User: What is the target, and where is the site?

Advisor: It is bacterial 50S ribosomal protein L13, part of the large ribosomal subunit. The site combines a strand near the N-terminus, a neighbouring helical surface and adjoining loops.

User: The target sequence is: MTEKRTHIVDAGGKRLGRVASQVAYVLLGKDRTDFSKNTVSNVSVVVENVNDLNISEKKRATKIYDRYSGFHGGRKEESLGELIAKKGVSEALKKAVYNMLPANRLRKNRMKNLIIK

The starting binder, a nanobody, is: QVQLQESGGGLVQPGGSLRLSCAASGDVRSINIMGWYRQSPGKQRELVATINSGGATSHVYSVKGRFTISRENAKNAWYLQMNSLKPEDTGVYYCHALLRSGAESWGQGTQVTVSS

Modelled complex:
């Protein structure tokens, strides 16, 4: 398993959640039938045309992200629109993909295979 | 339960085109992601392209610009348009469905041969 597989996802004109689900599918290694839930697959996912994502004004206002600190507690809320204004559409896509990956020890490392252009 | 049947394979010269079809029957509403995989002799079955229920697509880099995956909801059919075919595209092409339950279904495969 020495060769890294590169997959292209075209975000142009597509909805954020639909693009994120396609990205998560490949990051989980499902591009091969012998994928393993217990390892980070040797894949690369390149998302193109991210600034042309179709994100409705309704979704920008109604989608809320929560963050919780472990032991410290505390909840921070941020709308999708606020996230995009502060950090850009690329970060919105990263967060959507992150939330679609299994919440386990591999998730952070799987995210390292995502490249947004 | 979903059943898949591929068609449209054949022998074609380099630079030629083929359109593969995948007909689905059974509980087609449960399909989350449809994909085309291919398997060359002696190699692993590999993903070529996907399309989800919302129409978002992906392709492996080697087919970018040459292959297009699409769907026709009225016929419960999915297609892979393959243009500018190369000998390296030779293999058995499989239609694959990932259901919302997590279950998977595979077609029986259709042979694509690109040769002079």
């Amino acid at each position: 398993m020495t060769e890294k597989r590169t997959h292209i996802v075209d975000a142009g004109g597509k909805r954020l959640g639909r693009v994120a689900s396609q990205v998560a599918y490949v990051l989980l290694g499902k591009d091969r039938t012998d994928f393993s839930k217990n390892t980070v697959s040797n894949v690369s996912v390149v998302v193109e045309n991210v600034n042309d994502l179709n994100i409705s004004e309704k979704k920008r206002a109604t989608k809320i992200y929560d963050r919780y600190s472990g032991f410290h507690g505390g909840r921070k809320e941020e709308s999708l629109g606020e996230l995009i204004a502060k950090k850009g559409v690329s970060e919105a896509l990263k967060k959507a993909v992150y939330n679609m990956l299994p919440a386990n020890r591999l998730r952070k490392n799987r995210m390292k295979n995502l490249i947004i252009k | 339960q979903v059943q898949l049947q591929e068609s449209g394979g054949g022998l074609v010269q380099p630079g030629g085109s083929l359109r593969l079809s995948c007909a689905a029957s059974g509980d087609v509403r449960s399909i989350n992601i449809m994909g085309w995989y291919r398997q060359s002799p002696g190699k692993q079955r590999e993903l070529v392209a996907t399309i989800n229920s919302g129409g978002a697509t992906s392709h492996v880099y080697s087919v970018k610009g040459r292959f297009t995956i699409s769907r026709e909801n009225a016929k419960n059919a999915w297609y892979l348009q393959m243009n500018s075919l190369k000998p390296e595209d030779t293999g058995v092409y499989y239609c694959h469905a990932l259901l919302r339950s997590g279950a998977e279904s595979w077609g029986q495969g259709t042979q694509v041969t690109v040769s002079s």

How should I read the results?

Advisor: Every structure and every change in binding here comes from computation, not measurement. Residues are numbered sequentially along each chain, not by an antibody scheme. Each step is compared with the working design, the best one so far.

User: What happens with glutamine in place of Thr50, in the binder's CDR2?

Advisor: The modelled interface deteriorates sharply. Thr50 hydrogen-bonds to the target's Gln22, whereas the variant cannot be placed reliably on the target. Glutamine can also hydrogen-bond, but is probably too long for this spot. Threonine stays.

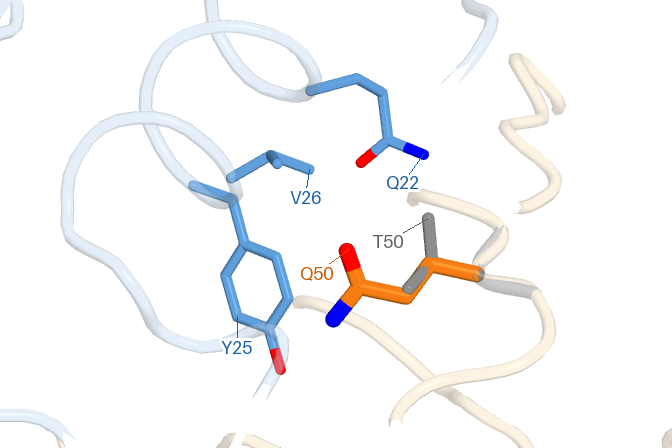
Glutamine in place of Thr50, overlaid on the earlier pose near Gln22, Tyr25 and Val26, with the old side chain gray, the new one orange and target residues blue. The close-ups each come from a single predicted structure, whose polar contacts are dashed; the discussion ignores those that don't recur across predictions.

User: And aspartate in place of Glu104, in CDR3?

Advisor: That is predicted to be neutral. Neither acid makes a lasting contact with the target in this design, so the shorter chain seems to matter little. Glutamate is kept.

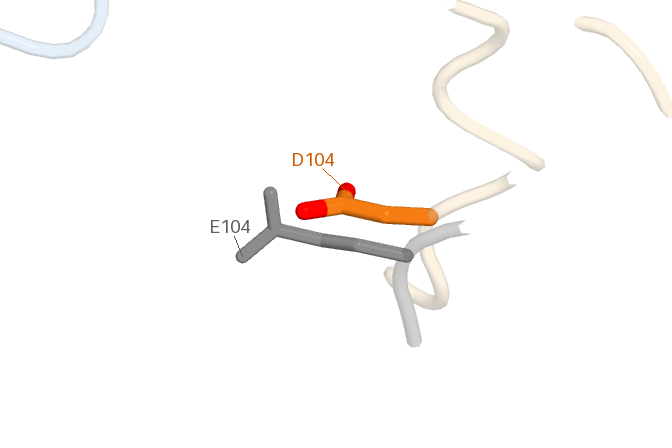
Aspartate in place of Glu104, with no target residue close enough to draw.

User: What about lysine in place of Thr50, valine in place of Ile51, aspartate in place of Gly54 and leucine in place of Ala56?

Advisor: This CDR2 set comes out far behind in the prediction and is dropped. Originally, Thr50 and the Ala56 backbone hydrogen-bond to the target's Gln22, while Ile51 grazes that residue and Gly54 grazes the target's Arg18. The variant has no dependable pose. Another long side chain at position 50 is a suspect, but the mutations are not separated.

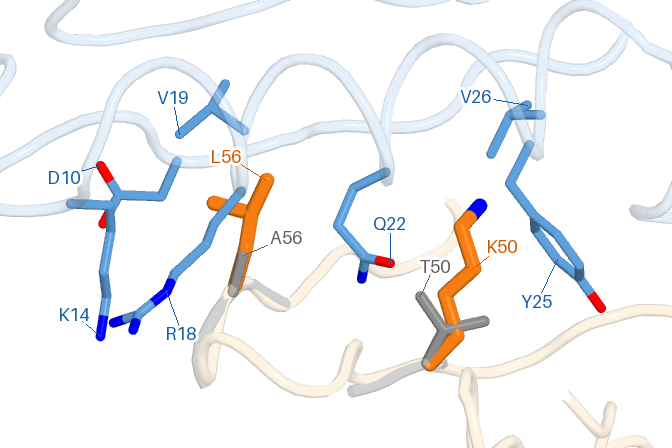
Leucine in place of Ala56 and lysine in place of Thr50, overlaid on the earlier pose near Arg18, Val19, Gln22 and Tyr25.

User: Suppose CDR2 takes valine in place of Asn52, leucine in place of Gly54, arginine in place of Gly55 and histidine in place of Ser58?

Advisor: These are predicted to destabilize the complex greatly, and are discarded. Asn52 hydrogen-bonds to the backbone of the target's Arg18 and rests against Gln22; the other three only skim the target. No trustworthy arrangement emerges afterwards. Replacing both glycines may strain the loop, and the new arginine could be repelled by the target's Lys14.

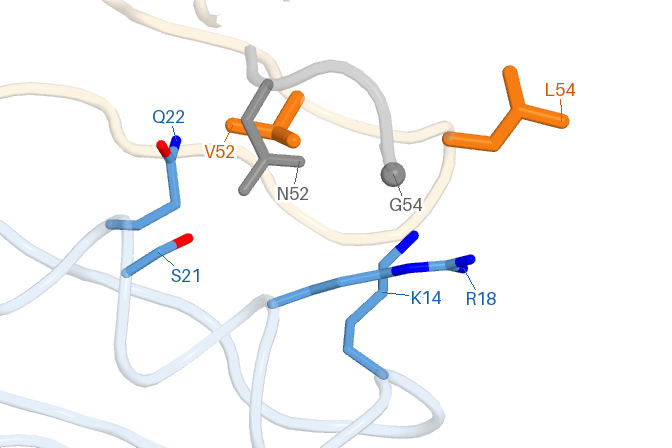
Valine in place of Asn52 and leucine in place of Gly54, overlaid on the earlier pose near Lys14, Arg18 and Gln22.

User: How about aspartate in place of Asn52, aspartate in place of Thr57, serine in place of His59 and phenylalanine in place of Leu98?

Advisor: The combination is predicted to be strongly deleterious, so the starting design remains. Alongside Asn52's contacts, Thr57 brushes the target's strand, including Asp10, His59 pairs backbone to backbone with the target's Ile8, and Leu98 in CDR3 lies against the target's Tyr25. The variant's placement is uncertain. An acid near Asp10 or a rigid ring beside Tyr25 might be unwelcome, but neither is isolated.

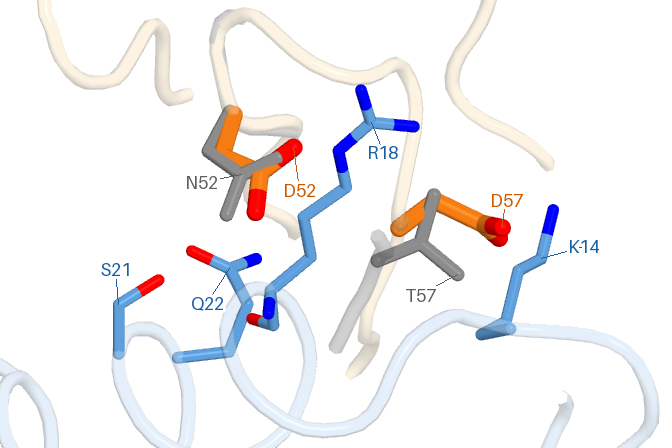
Aspartates in place of Asn52 and Thr57, overlaid on the earlier pose near Lys14, Arg18 and Gln22.

User: What of isoleucine in place of Met34, aspartate in place of Asn52, threonine in place of Ser58 and methionine in place of Leu98?

Advisor: The modelled interface improves, and this becomes the working design. Ser58 only skirted the target, whereas Thr58 sits against its Val9 and Gln22, plausibly helped by the added methyl group. Asp52 still touches Gln22 but loses the hydrogen bond to Arg18. Met98 meets Tyr25 as leucine did, and position 34 in CDR1 has no persistent contact either way.

The binder's framework also settles differently. Tyr37 and Leu47 gain packing against the target's Tyr25, and Leu47 against Val26. They give up hydrogen bonds to the backbones of the target's Lys30 and Asp31, and the binder's Gln44 leaves Arg32. The credit belongs to the set as a whole.

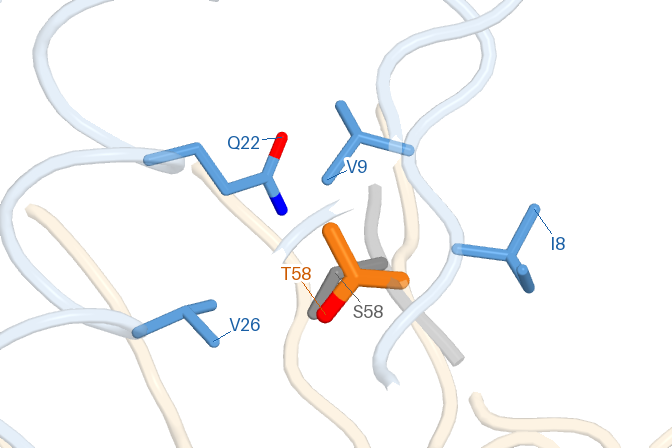
Threonine in place of Ser58, with the target's Ile8, Val9, Gln22 and Val26.

User: And leucine in place of Thr50, alanine in place of Ile51, serine in place of Thr57 and isoleucine in place of Glu104?

Advisor: This comes out well behind in the prediction, a large loss, and is not kept. In the working design, Thr50 hydrogen-bonds to the target's Gln22 and leans on Tyr25, and Glu104 now forms a salt bridge with the target's Arg32. Ile51 and Thr57 are peripheral. The variant finds no reliable pose, perhaps because hydrocarbon side chains can supply neither polar interaction.

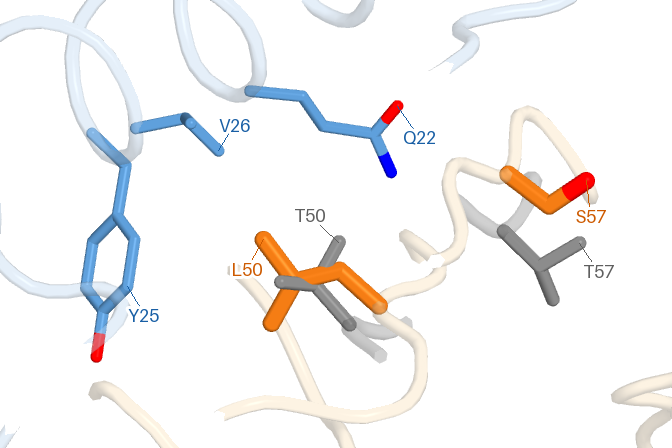
Leucine in place of Thr50 and serine in place of Thr57, near Gln22, Tyr25 and Val26.

User: What does aspartate in place of His96 do?

Advisor: It is predicted to destabilize the complex severely. His96, in CDR3, both hydrogen-bonds to the target's Tyr25 and presses against it. With aspartate, the model cannot settle on a pose. The short, charged side chain probably cannot replace the ring's packing, even with the target's positive Arg32 nearby. Histidine stays.

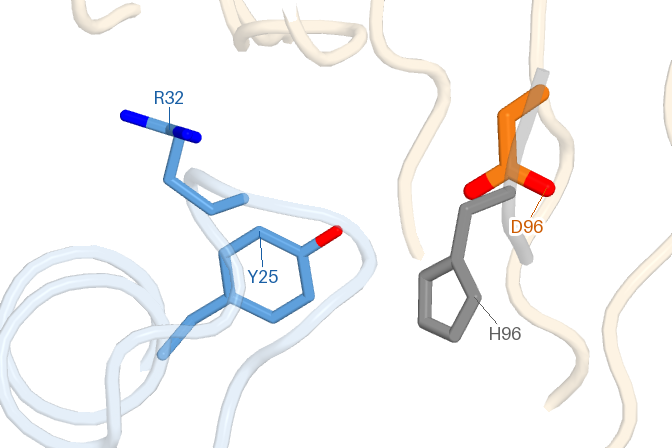
Aspartate in place of His96, beside the target's Tyr25 and Arg32.

User: And leucine in place of Ala56, on its own?

Advisor: This mutation is predicted to be beneficial and joins the working design. Ala56 touches the target's Lys14 and hydrogen-bonds through its backbone to Gln22. Leucine keeps both interactions and also lies against Arg18, Val19 and Gln22, while the binder's Asp52 gains a salt bridge with Arg18.

Leucine seems to fill a hollow lined by valine and the hydrocarbon stems of long polar side chains. Its earlier group's poor showing therefore probably came from the other mutations, although the background differed too.

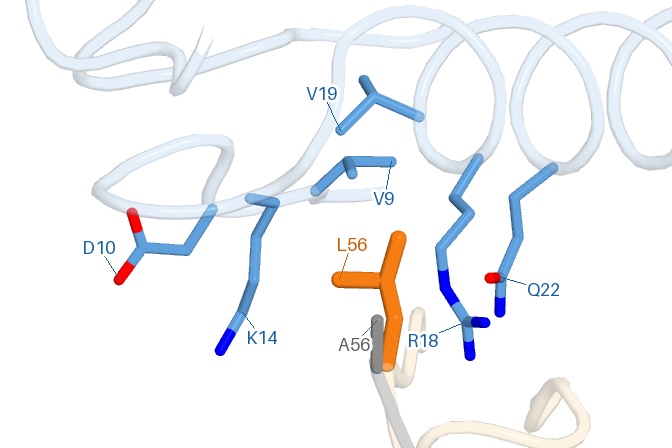
Leucine in place of Ala56, among the target's Lys14, Arg18, Val19 and Gln22.

User: What about phenylalanine in place of Thr58?

Advisor: The modelled interface deteriorates drastically, so threonine is retained. Thr58 fits against the target's Val9, Gln22 and Val26, between strand and helix, while the variant has no credible placement. The spot is partly hydrophobic, but apparently too tight for an aromatic ring.

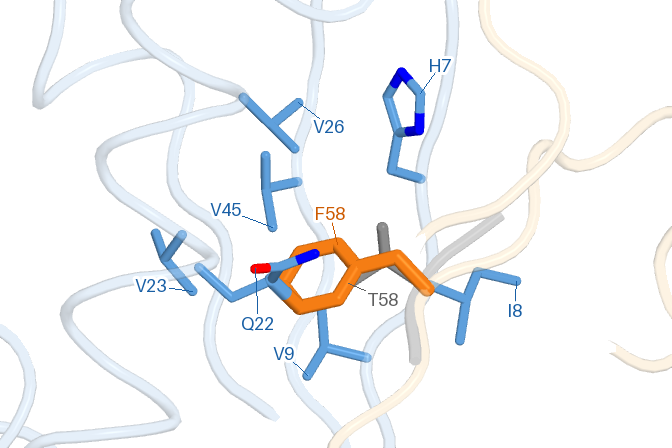
Phenylalanine in place of Thr58, near the target's Val9, Gln22 and Val26.

User: How do threonine in place of Ile33, serine in place of Gly35, threonine in place of Gly55 and alanine in place of Leu56 fare?

Advisor: They are predicted to be highly deleterious and are set aside. In CDR1, Ile33 rests on the target's Tyr25 and Gly35 just reaches it; Gly55 grazes the target's Arg18. The variant's pose is unresolved. Returning to alanine undoes the previous gain, and the other mutations may add to the cost by thinning the cover on Tyr25 or crowding the glycine positions.

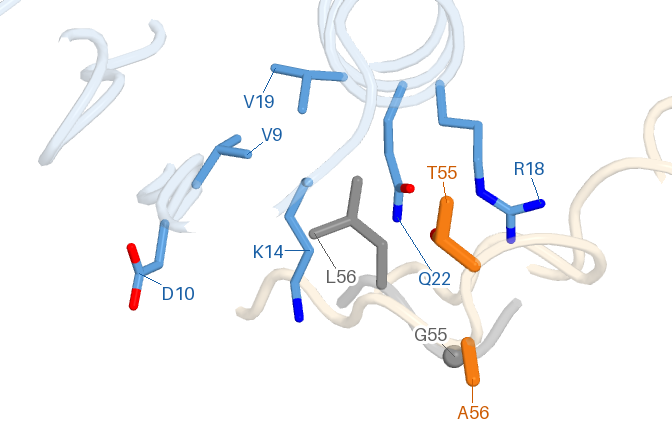
Alanine in place of Leu56 and threonine in place of Gly55, overlaid on the earlier pose near Lys14, Arg18, Val19 and Gln22.

User: And aspartate in place of Asn32, in CDR1?

Advisor: It comes out about level in the prediction, so asparagine remains. Asn32 has no lasting contact, while aspartate forms a salt bridge with the target's Arg18. Meanwhile the binder's His59 and Trp106 lose their packing against the target's Ile8 and Thr33, respectively. Those losses may offset the gain, or an exposed salt bridge may simply be worth little.

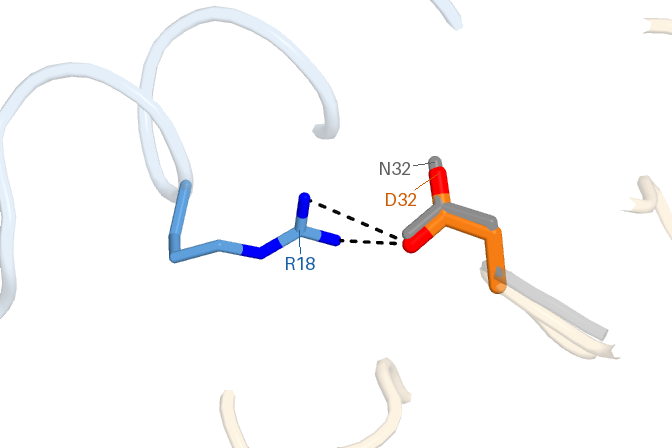
Aspartate in place of Asn32, with the target's Arg18.

User: What about tyrosine in place of Ile33, methionine in place of Gly35, tyrosine in place of Gly55 and tryptophan in place of Glu104?

Advisor: The variant falls far behind in the prediction and is abandoned. It yields no convincing pose. Larger side chains at 33 and 35 could crowd the target's Tyr25, tyrosine at 55 could distort the loop near Arg18, and tryptophan cannot make Glu104's salt bridge with Arg32. Their shares cannot be told apart.

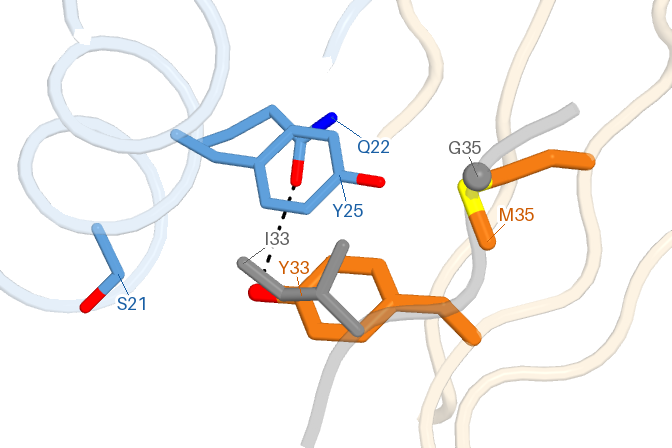
Tyrosine in place of Ile33 and methionine in place of Gly35, near Ser21, Gln22 and Tyr25.

User: And valine in place of Thr50, glutamine in place of Ile51, phenylalanine in place of Gly54 and leucine in place of Glu104?

Advisor: The modelled interface deteriorates greatly, leaving the working design unchanged. Here the binder shifts. Val50 loses threonine's hydrogen bond to the target's Gln22 and its packing against Tyr25, Gln51 loses a faint contact, and Leu104 lets go of Arg32. Phe54 does settle against the target's Arg18.

The framework gains contacts with the target's Asp31, Arg32 and Thr33, but the binder's Ile33 leaves Tyr25 and its Glu46 loses a salt bridge with Arg5. Valine is about threonine's size, which suggests that the hydroxyl matters too, though the accompanying mutations leave this open.

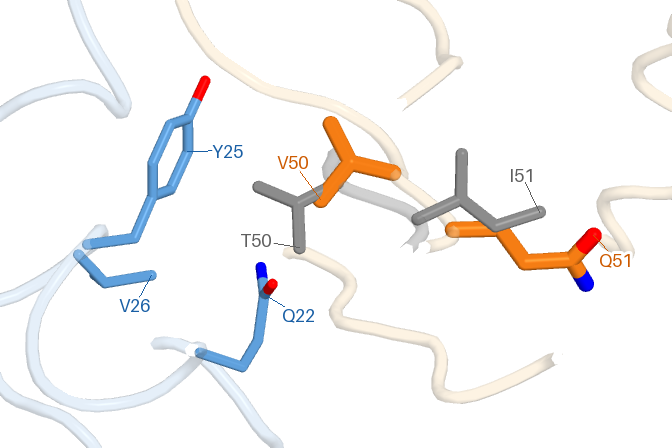
Valine in place of Thr50 and glutamine in place of Ile51, near Gln22, Tyr25 and Val26.

User: What happens with tyrosine in place of Arg100?

Advisor: The predicted effect is neutral, and arginine is kept. Neither residue at this CDR3 position engages the target consistently, which probably explains the indifference.

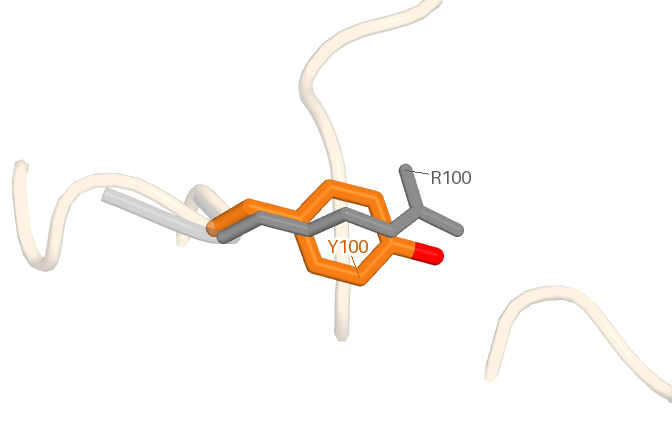
Tyrosine in place of Arg100, with no target residue near enough to show.

User: And arginine in place of Ser53?

Advisor: The modelled interface is essentially unchanged. Neither side chain holds a contact with the target, so the added charge presumably stays in solvent, clear of the target's Arg18. Serine remains.

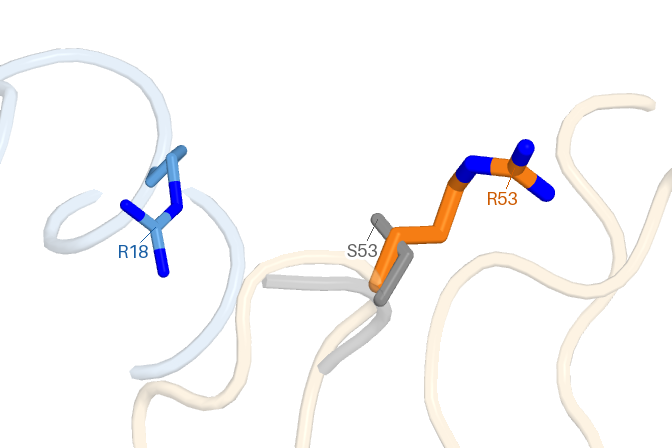
Arginine in place of Ser53, with the target's Arg18.

User: Which design is best overall?

Advisor: The one that adds Ile34, Asp52, Leu56, Thr58 and Met98 to the starting nanobody. It comes out far ahead of the start in the prediction, though its interface is modelled with only moderate confidence.

Its sequence is: QVQLQESGGGLVQPGGSLRLSCAASGDVRSINIIGWYRQSPGKQRELVATIDSGGLTTHVYSVKGRFTISRENAKNAWYLQMNSLKPEDTGVYYCHAMLRSGAESWGQGTQVTVSS

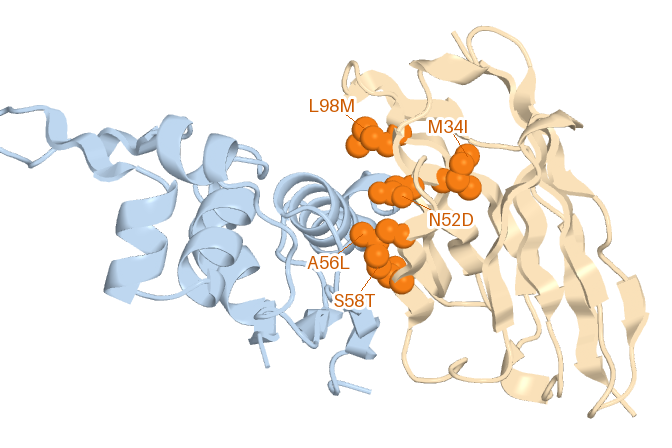
The whole final complex, with the target pale blue, the binder pale orange and side chains that differ from the start as orange spheres.

User: So what does this target want from a binder?

Advisor: The predictions favor a close fit around the target's Gln22 and Tyr25. For Gln22, that means a small hydroxyl-bearing residue, threonine, at binder position 50, a compact one at 58, and leucine at 56 reaching toward Arg18 and Val19. Tyr25 is covered by the binder's Ile33, Leu47 and Met98, with Tyr37 and His96 providing both rings and hydrogen bonds.

Around this core, the binder's His59 and Tyr61 pair through their backbones with the target's strand. Its Glu46, Asp52 and Glu104 meet the target's Arg5, Arg18 and Arg32, respectively, although a further acid at 32 brings no predicted gain. Positions 53 and 100 tolerate the replacements tried.

The predictions argue against glutamine at 50, an aromatic ring at 58 and aspartate at 96. Less certainly, since these changes come only in groups, they also discourage other long or nonpolar residues at 50, removing the acid at 104, and replacing the glycines at 35, 54 and 55.